The target is a ribbon-helix-helix domain-containing protein from Pseudomonadota.

Target sequence: MDNLYFDNPTSHYLPIQKSIRIQGHVTSISLEKLFWDLLDQIAESQGVKRNQFIASLYIEALNHHGDVKNFTSLLRSACVQHILSKENG

Starting nanobody, numbered sequentially along the chain: QLQLVESGGGLVQPGGSLRLSCEASGFTSEDSLTYWYRQAPGKQRELVAFIWTGGYIRYADSVKGRFTISRDNAKNTVYLQMNSLRPEDTAIYYCAKLQFSEDDVNLYWGKGTPVTVSS

A model of the two together, with the target as the first chain:
Amino acid sequence: MDNLYFDNPTSHYLPIQKSIRIQGHVTSISLEKLFWDLLDQIAESQGVKRNQFIASLYIEALNHHGDVKNFTSLLRSACVQHILSKENG
Amino acid sequence: QLQLVESGGGLVQPGGSLRLSCEASGFTSEDSLTYWYRQAPGKQRELVAFIWTGGYIRYADSVKGRFTISRDNAKNTVYLQMNSLRPEDTAIYYCAKLQFSEDDVNLYWGKGTPVTVSS
């Protein structure tokens, strides 16, 4: 139940699950709201939709490693690298 | 029929230049991502560069400053200009295109064009 009384900072740390279909297979991704917002920012900076950016990362990882393990960790790392590059630019 | 045709590969001396072309036909999506990948003998395929339809570009660190990706939308063609070539750039170069439909994402590959850099 969401209302103003319970709306607090901990909602940013609760995982939100979203799904994306890549090459006919559904991939489920669980990330905290902060990271979903950062993925939106990265995608916007590239002129693309969030799921397009996520799909591009998935494909790059698959082609580089032959499989995709710890995709959530990869996504969080991309968000942190994005923040660090904005600090330097 | 969806088709990617690479051209422009060949044999070149170190320090030389080549321009690769990737002509796409049968693709109807405005939103796309075009990659150049390469695969050297005995190695895993690696990303060289990519370009989004909106113009965002990224390069692998190993080719920055030497390679330039570009696009001619009128010809449905993506180019890879390769300058200051080194023996380490020897590989089969593949064009790939990521197509976005309503609720799916598919990757298509060209057949590859070989590039050899040797004296």

All structures and binding effects described here came from computation rather than measurement.

## Design 1: position 105

The swap was V to S at position 105, in the binder's CDR3, and on this prediction it would make binding stronger. V105 had rested against target A55 and formed a backbone-to-backbone hydrogen bond with target Q23. Serine gave up the A55 contact, kept that bond and added another to the backbone of R21, in a target strand. A smaller side chain may have let the main chains pair more closely. This became the best design so far.

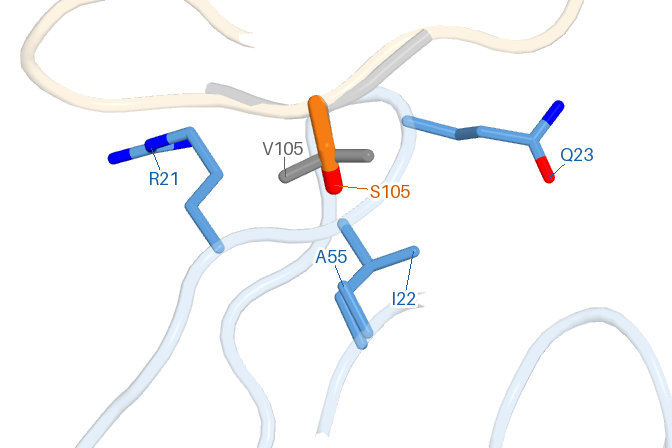
V to S at position 105 beside target R21, Q23 and A55, with the old side chain gray, the new one orange and target residues blue. In every panel, a dashed line is a polar contact in that particular model; only those that persist from model to model count as bonds in the text.

## Design 2: position 31

As for D to Y at position 31, in CDR1, the binder ended up with worse predicted binding. D31 had both touched and hydrogen-bonded to Q52 on a target helix. Tyrosine kept the contact without the bond, which suggested that extra bulk was a poor substitute for a polar partner. D31 stayed.

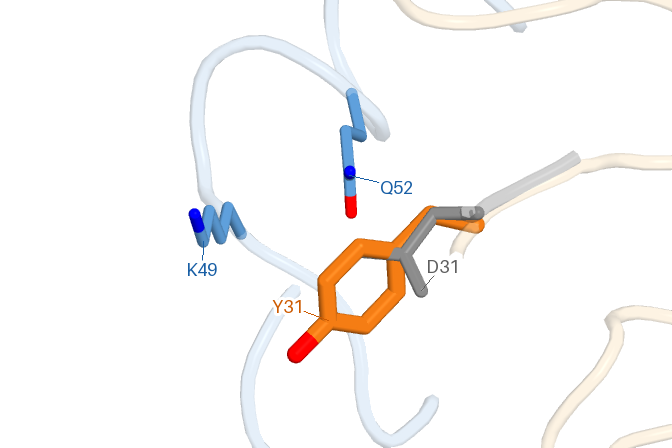
D to Y at position 31, with target K49 and Q52.

## Design 3: positions 56 and 107

The form with Y to Q at position 56 and L to H at position 107 was predicted to grip the target far less tightly. Y56 in CDR2 had lain against target Q46, and L107 in CDR3 against the hydrophobic target I59. Both replacements were more polar, and the binder could no longer be placed reliably. Neither swap could be blamed alone, and both were dropped.

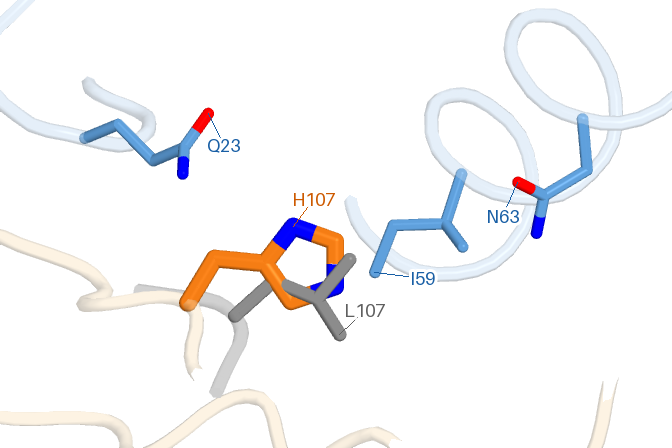
L to H at position 107, with target Q23, I59 and N63.

## Design 4: position 103

On this prediction, D to Y at position 103 would leave binding about the same. Aspartate and tyrosine alike only grazed target R21, so this CDR3 position probably lay too far out for its charge or size to matter much. The best design so far kept D103.

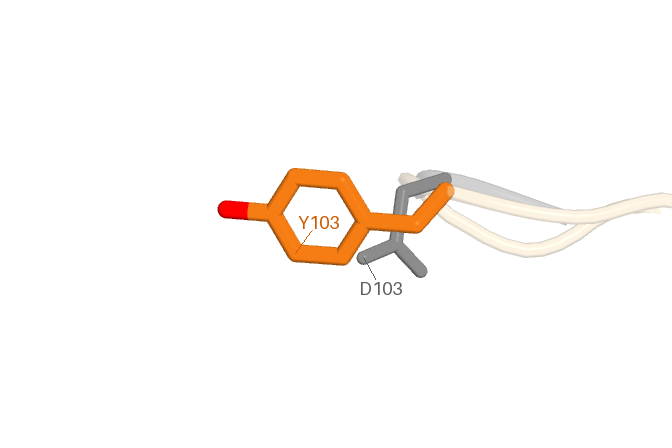
D to Y at position 103, with no target residue near enough to draw.

## Design 5: positions 98 and 104

With L to G at position 98 and D to S at position 104, the binder ended up binding far worse in the model. In CDR3, L98 had covered A55, S56 and I59 on the target helix. D104 had leaned on target R21 and hydrogen-bonded to the backbone of target Q23 and G24. Glycine removed a hydrophobic side chain and serine removed a charge, and either loss could have mattered. No dependable complex emerged, and neither swap was kept.

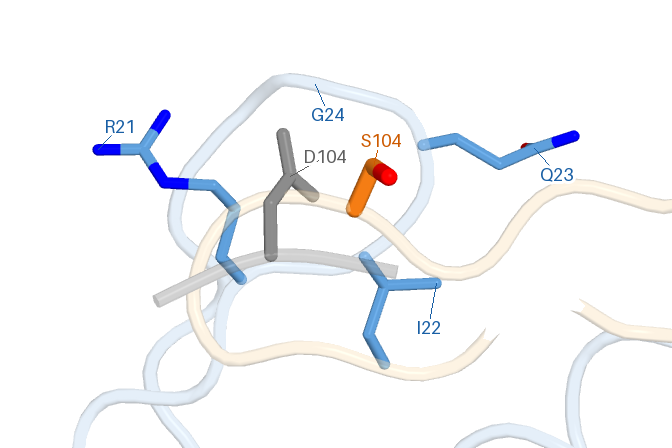
D to S at position 104, with target R21, I22, Q23 and G24.

## Design 6: positions 33 and 98

The form with L to G at position 33 and L to A at position 98 had a far weaker predicted grip. L33 in CDR1 had only brushed target S56, whereas L98 had sat firmly against the helix. Trimming both leucines may have left a hollow in the interface, but the modelled placement was too uncertain to show it. Both were retained.

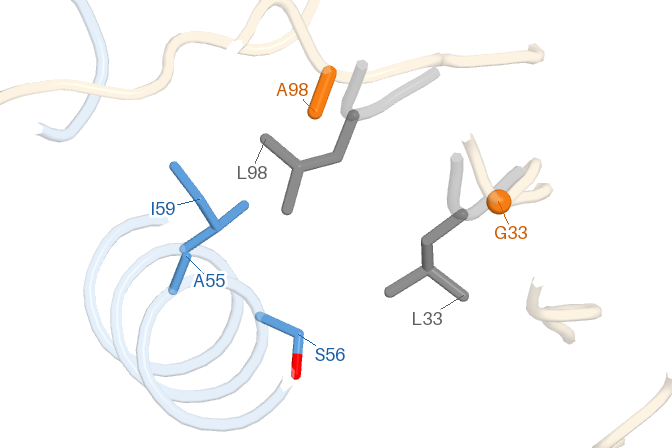
L to G at position 33 and L to A at position 98, overlaid on the earlier design's pose, with target A55, S56 and I59.

## Design 7: positions 52 and 56

Together, W to F at position 52 and Y to F at position 56 were predicted to make binding weaker. In CDR2, the binder's W52 had spanned target V48, Q52 and S56. The smaller phenylalanine reached V48 and S56 but not Q52, while binder F56 still met target Q46. Reduced coverage at position 52 was a plausible cause, though this pair alone could not establish it. The design was set aside.

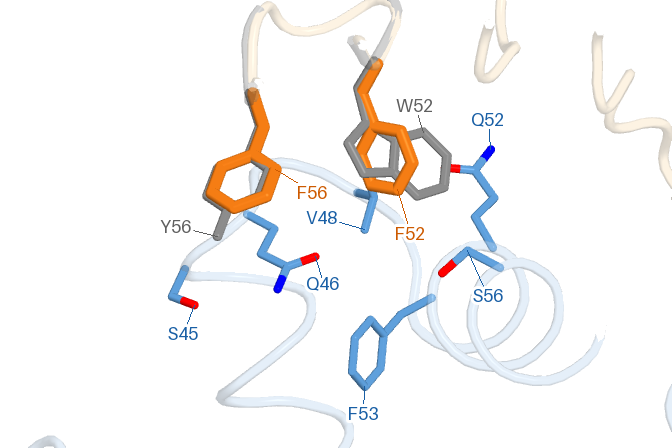
W to F at position 52 and Y to F at position 56, with target Q46, V48, Q52 and S56.

## Design 8: position 107

As for L to P at position 107, computed binding ended up worse. Proline kept leucine's contact with target I59 and added target Q23. Elsewhere, binder W52 gained target F53, while binder Y35 lost its packing against target E60. These mixed changes did not clearly explain the result, although proline's rigid ring and missing amide hydrogen may have strained CDR3. The swap was dropped.

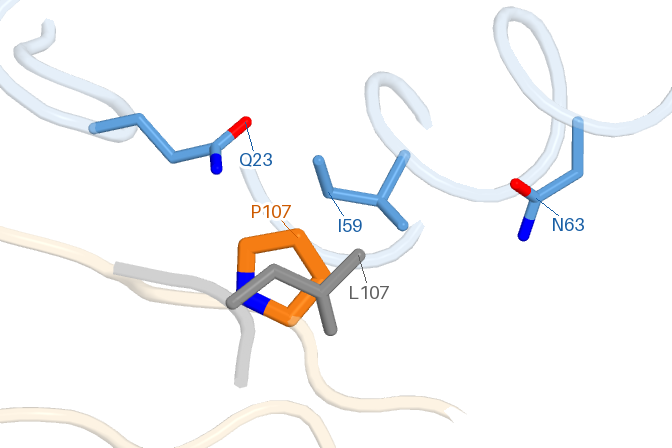
L to P at position 107, with target Q23, I59 and N63.

## Design 9: position 56

The form with only Y to F at position 56 was predicted to grip about as tightly as the best design so far. Either ring lay against target Q46, so the hydroxyl appeared dispensable. This also pointed to the swap at position 52 as the likelier source of the loss in design 7. Y56 remained in place.

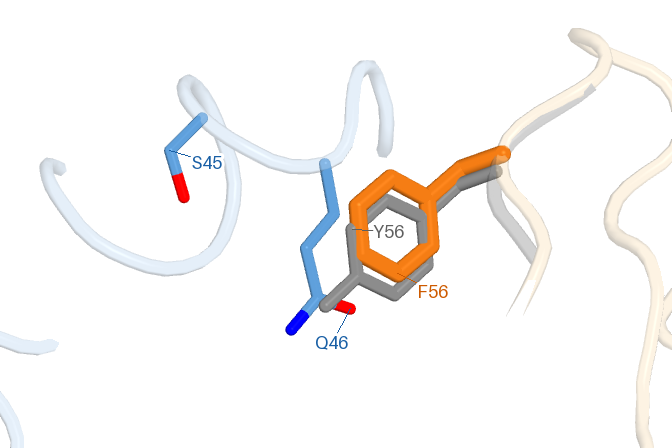
Y to F at position 56, with target S45 and Q46.

## Design 10: positions 52 and 56

On this prediction, W to Y at position 52 with Y to T at position 56 would make binding weaker. Y52 kept target V48 and hydrogen-bonded to target S56, but no longer reached target Q52. T56 still touched target Q46 and bonded to its backbone. The new hydrogen bonds apparently did not repay the loss of aromatic surface, and neither swap was carried forward.

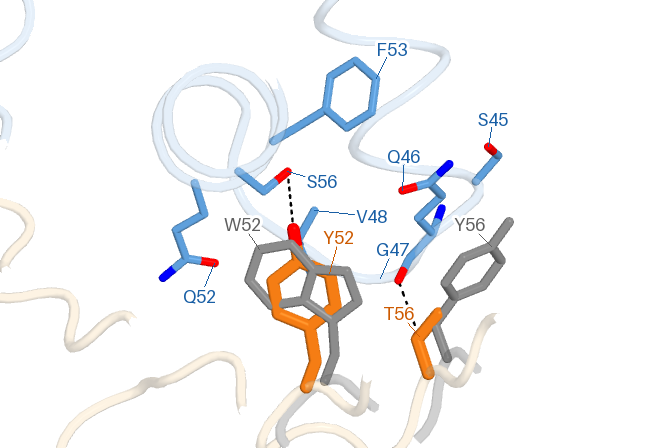
W to Y at position 52 and Y to T at position 56, with target Q46, V48, Q52 and S56.

## Design 11: positions 33 and 104

After L to T at position 33 and D to Q at position 104, the binder ended up with far worse predicted binding. No trustworthy arrangement on the target was found. L33 had made only glancing contact with target S56, so suspicion fell more on the loss of D104 and its bonds to the target loop. The pair could not settle that, and it was discarded.

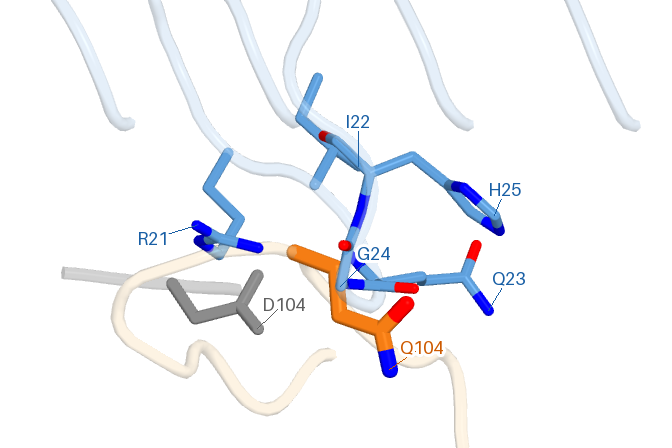
D to Q at position 104, overlaid on the earlier design's pose, with target R21, Q23, G24 and H25.

## Design 12: positions 35 and 58

The form with Y to F at position 35 and R to T at position 58 was expected to grip far less tightly. Y35 in CDR1 had pressed against target I59 and E60, and R58 in CDR2 had just reached E60. The swaps removed a hydroxyl and a positive charge, both possible partners for that glutamate. Their separate effects were unknown, the binder's placement was unreliable, and neither was kept.

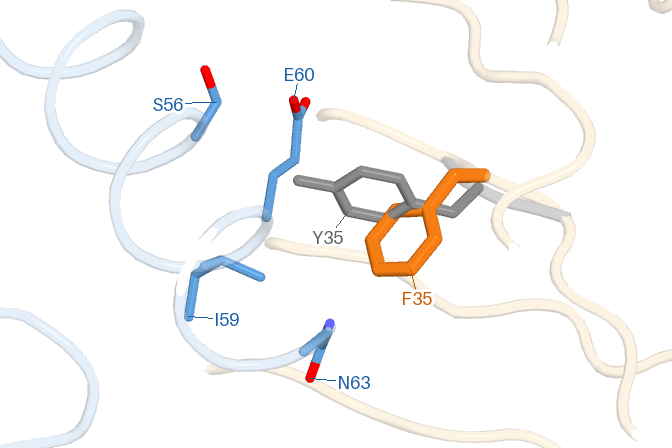
Y to F at position 35, overlaid on the earlier design's pose, with target S56, I59, E60 and N63.

## Design 13: positions 98 and 106

By computation, L to Y at position 98 with N to Q at position 106 would make binding far weaker. L98 had fitted against target A55, S56 and I59, while N106 had skimmed target Q23 and G24. Tyrosine may have been too bulky, though there was no credible complex to inspect, and the pair was dropped. Designs that shrank or enlarged L98 had all fared badly, but always alongside another swap.

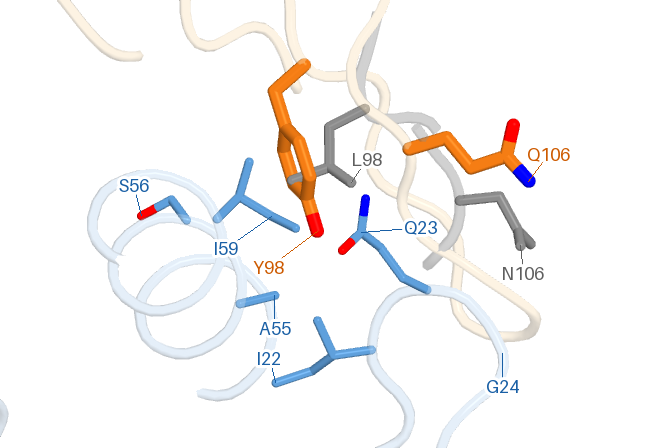
L to Y at position 98 and N to Q at position 106, with target Q23, G24, A55, S56 and I59.

## Design 14: positions 100 and 104

As for F to N at position 100 with D to N at position 104, modelled binding ended up far worse. The first swap removed a ring that had rested on target Q52. The second kept roughly the shape of D104 but removed its charge beside target R21 and the loop backbone. Either could have left the binder without a well-defined position, and both were rejected.

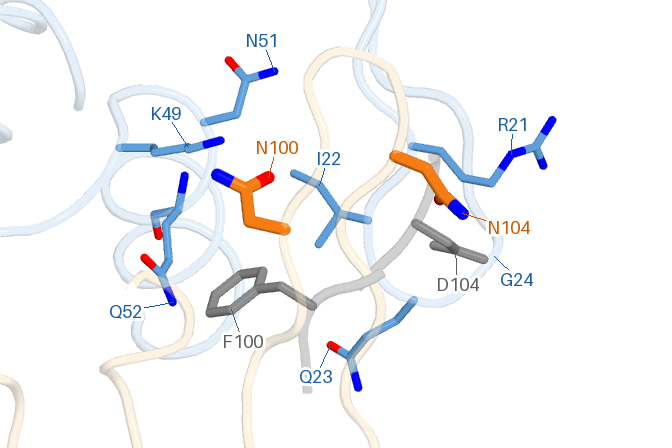
F to N at position 100 and D to N at position 104, with target R21, Q23, G24 and Q52.

## Design 15: position 104

The form with only D to Q at position 104 was predicted to grip far less tightly. It could not be placed with any certainty, so this swap was enough to account for the result of design 11. The short, negatively charged aspartate probably suited both the backbone NH groups of target Q23 and G24 and the positive target R21 nearby. Glutamine, longer and neutral, would have matched them less well. D104 stayed.

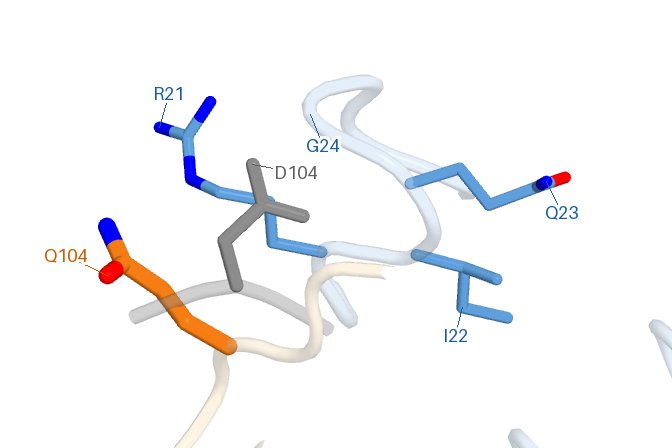
D to Q at position 104, with target R21, I22, Q23 and G24.

## Design 16: position 56

On this prediction, Y to R at position 56 would make binding far weaker. Tyrosine had lain against target Q46, whereas arginine gave no reliable complex and was dropped. Phenylalanine and threonine had both preserved that contact, while the design containing glutamine had also lost its placement. A long, flexible side chain therefore seemed ill suited to this spot.

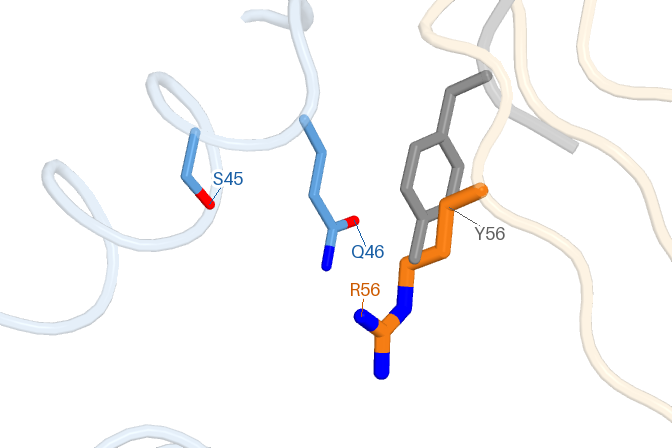
Y to R at position 56, with target S45 and Q46.

## Design 17: positions 33 and 107

With L to H at position 33 and L to F at position 107, the binder ended up with far better predicted binding. F107 kept target I59 and extended to target Q23 and N63. H33 lightly touched target V48 and Q52 as well as S56.

The surrounding contacts shifted too. Binder Y35 gained a hydrogen bond to target E60 and left I59. Binder W52 traded target Q52 for Q46 and F53, and binder D31 lost its bond to target Q52. The larger ring at position 107 may have filled the space between the target's loop and helix, but neither swap was tested alone. Both entered the best design so far.

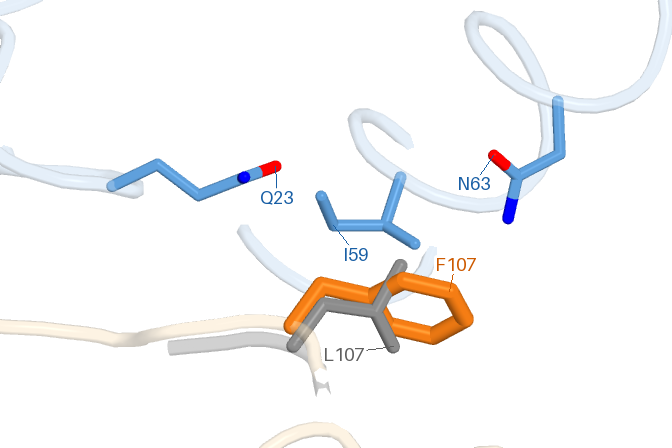
L to F at position 107, with target Q23, I59 and N63.

## Design 18: positions 53 and 56

The form with T to H at position 53 and Y to H at position 56 gripped the target more tightly in the model. T53 had scarcely reached target V48 and Q52, whereas H53 settled against both and hydrogen-bonded to Q52. H56 kept a ring against target Q46, and binder L98 lost contact with target A55. The added packing and bond at position 53 offered a plausible explanation, although the swaps were not separated. This became the best design so far.

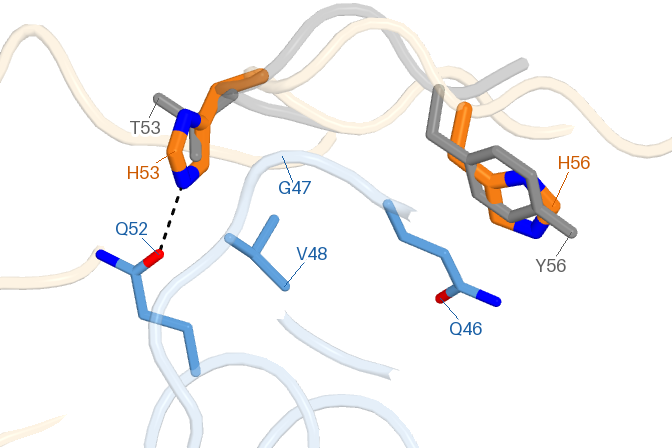
T to H at position 53 and Y to H at position 56, with target Q46, V48 and Q52.

## Design 19: positions 103 and 105

On this prediction, D to Y at position 103 with S to M at position 105 would make binding far weaker. Y103, like aspartate, only grazed target R21. M105 kept the backbone bonds to target R21 and Q23 and added contacts with target I20, N51 and A55, while binder L98 regained A55. However, binder W52 lost a hydrogen bond to target E60, and binder D104 lost its bond to the backbone of target I22.

Because the swap at position 103 had been neutral in an earlier background, methionine was the likelier cause. Its bulk may have nudged the binder away from its polar partners even while adding contacts. Neither swap was kept.

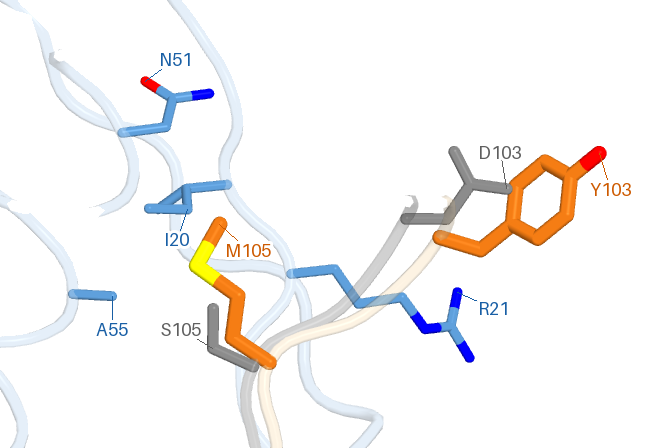
S to M at position 105 and D to Y at position 103, with target I20, R21, N51 and A55.

## The overall best and what the target favored

Design 18 was the best of the series, with far better predicted binding than the start. It carried H33, H53, H56, S105 and F107.

Its sequence: QLQLVESGGGLVQPGGSLRLSCEASGFTSEDSHTYWYRQAPGKQRELVAFIWHGGHIRYADSVKGRFTISRDNAKNTVYLQMNSLRPEDTAIYYCAKLQFSEDDSNFYWGKGTPVTVSS

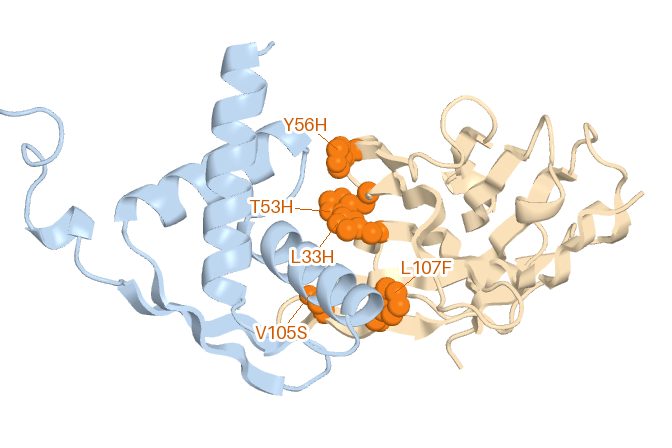
The whole final complex, with the target pale blue, the binder pale orange and the side chains that differ from the start as orange spheres.

The predictions favored a binder that held both the target's strand and loop at R21 to G24 and its helical face. At the strand and loop, the clearest preferences were aspartate at binder position 104, bonding to the target backbone, and a small residue such as serine at 105, allowing the main chains to pair.

On the helical face, the predictions favored hydrophobic and aromatic side chains: a broad W52 over target V48, F53 and S56, a medium-sized L98 and an aromatic F107 against target I59, and a ring at position 56 against target Q46. Around them, binder H33, Y35, Y37 and H53 hydrogen-bonded to target S56, E60, N63 and Q52, respectively. Several of these preferences rested only on paired swaps or modelled contacts.

The predictions argued against replacing D104 or shrinking W52, and against tyrosine at 31, arginine at 56, proline at 107 and, probably, bulk at 105. Paired swaps also suggested caution in resizing L98, removing the F100 ring or stripping the polar groups near target E60. Added contacts alone did not ensure better predicted binding.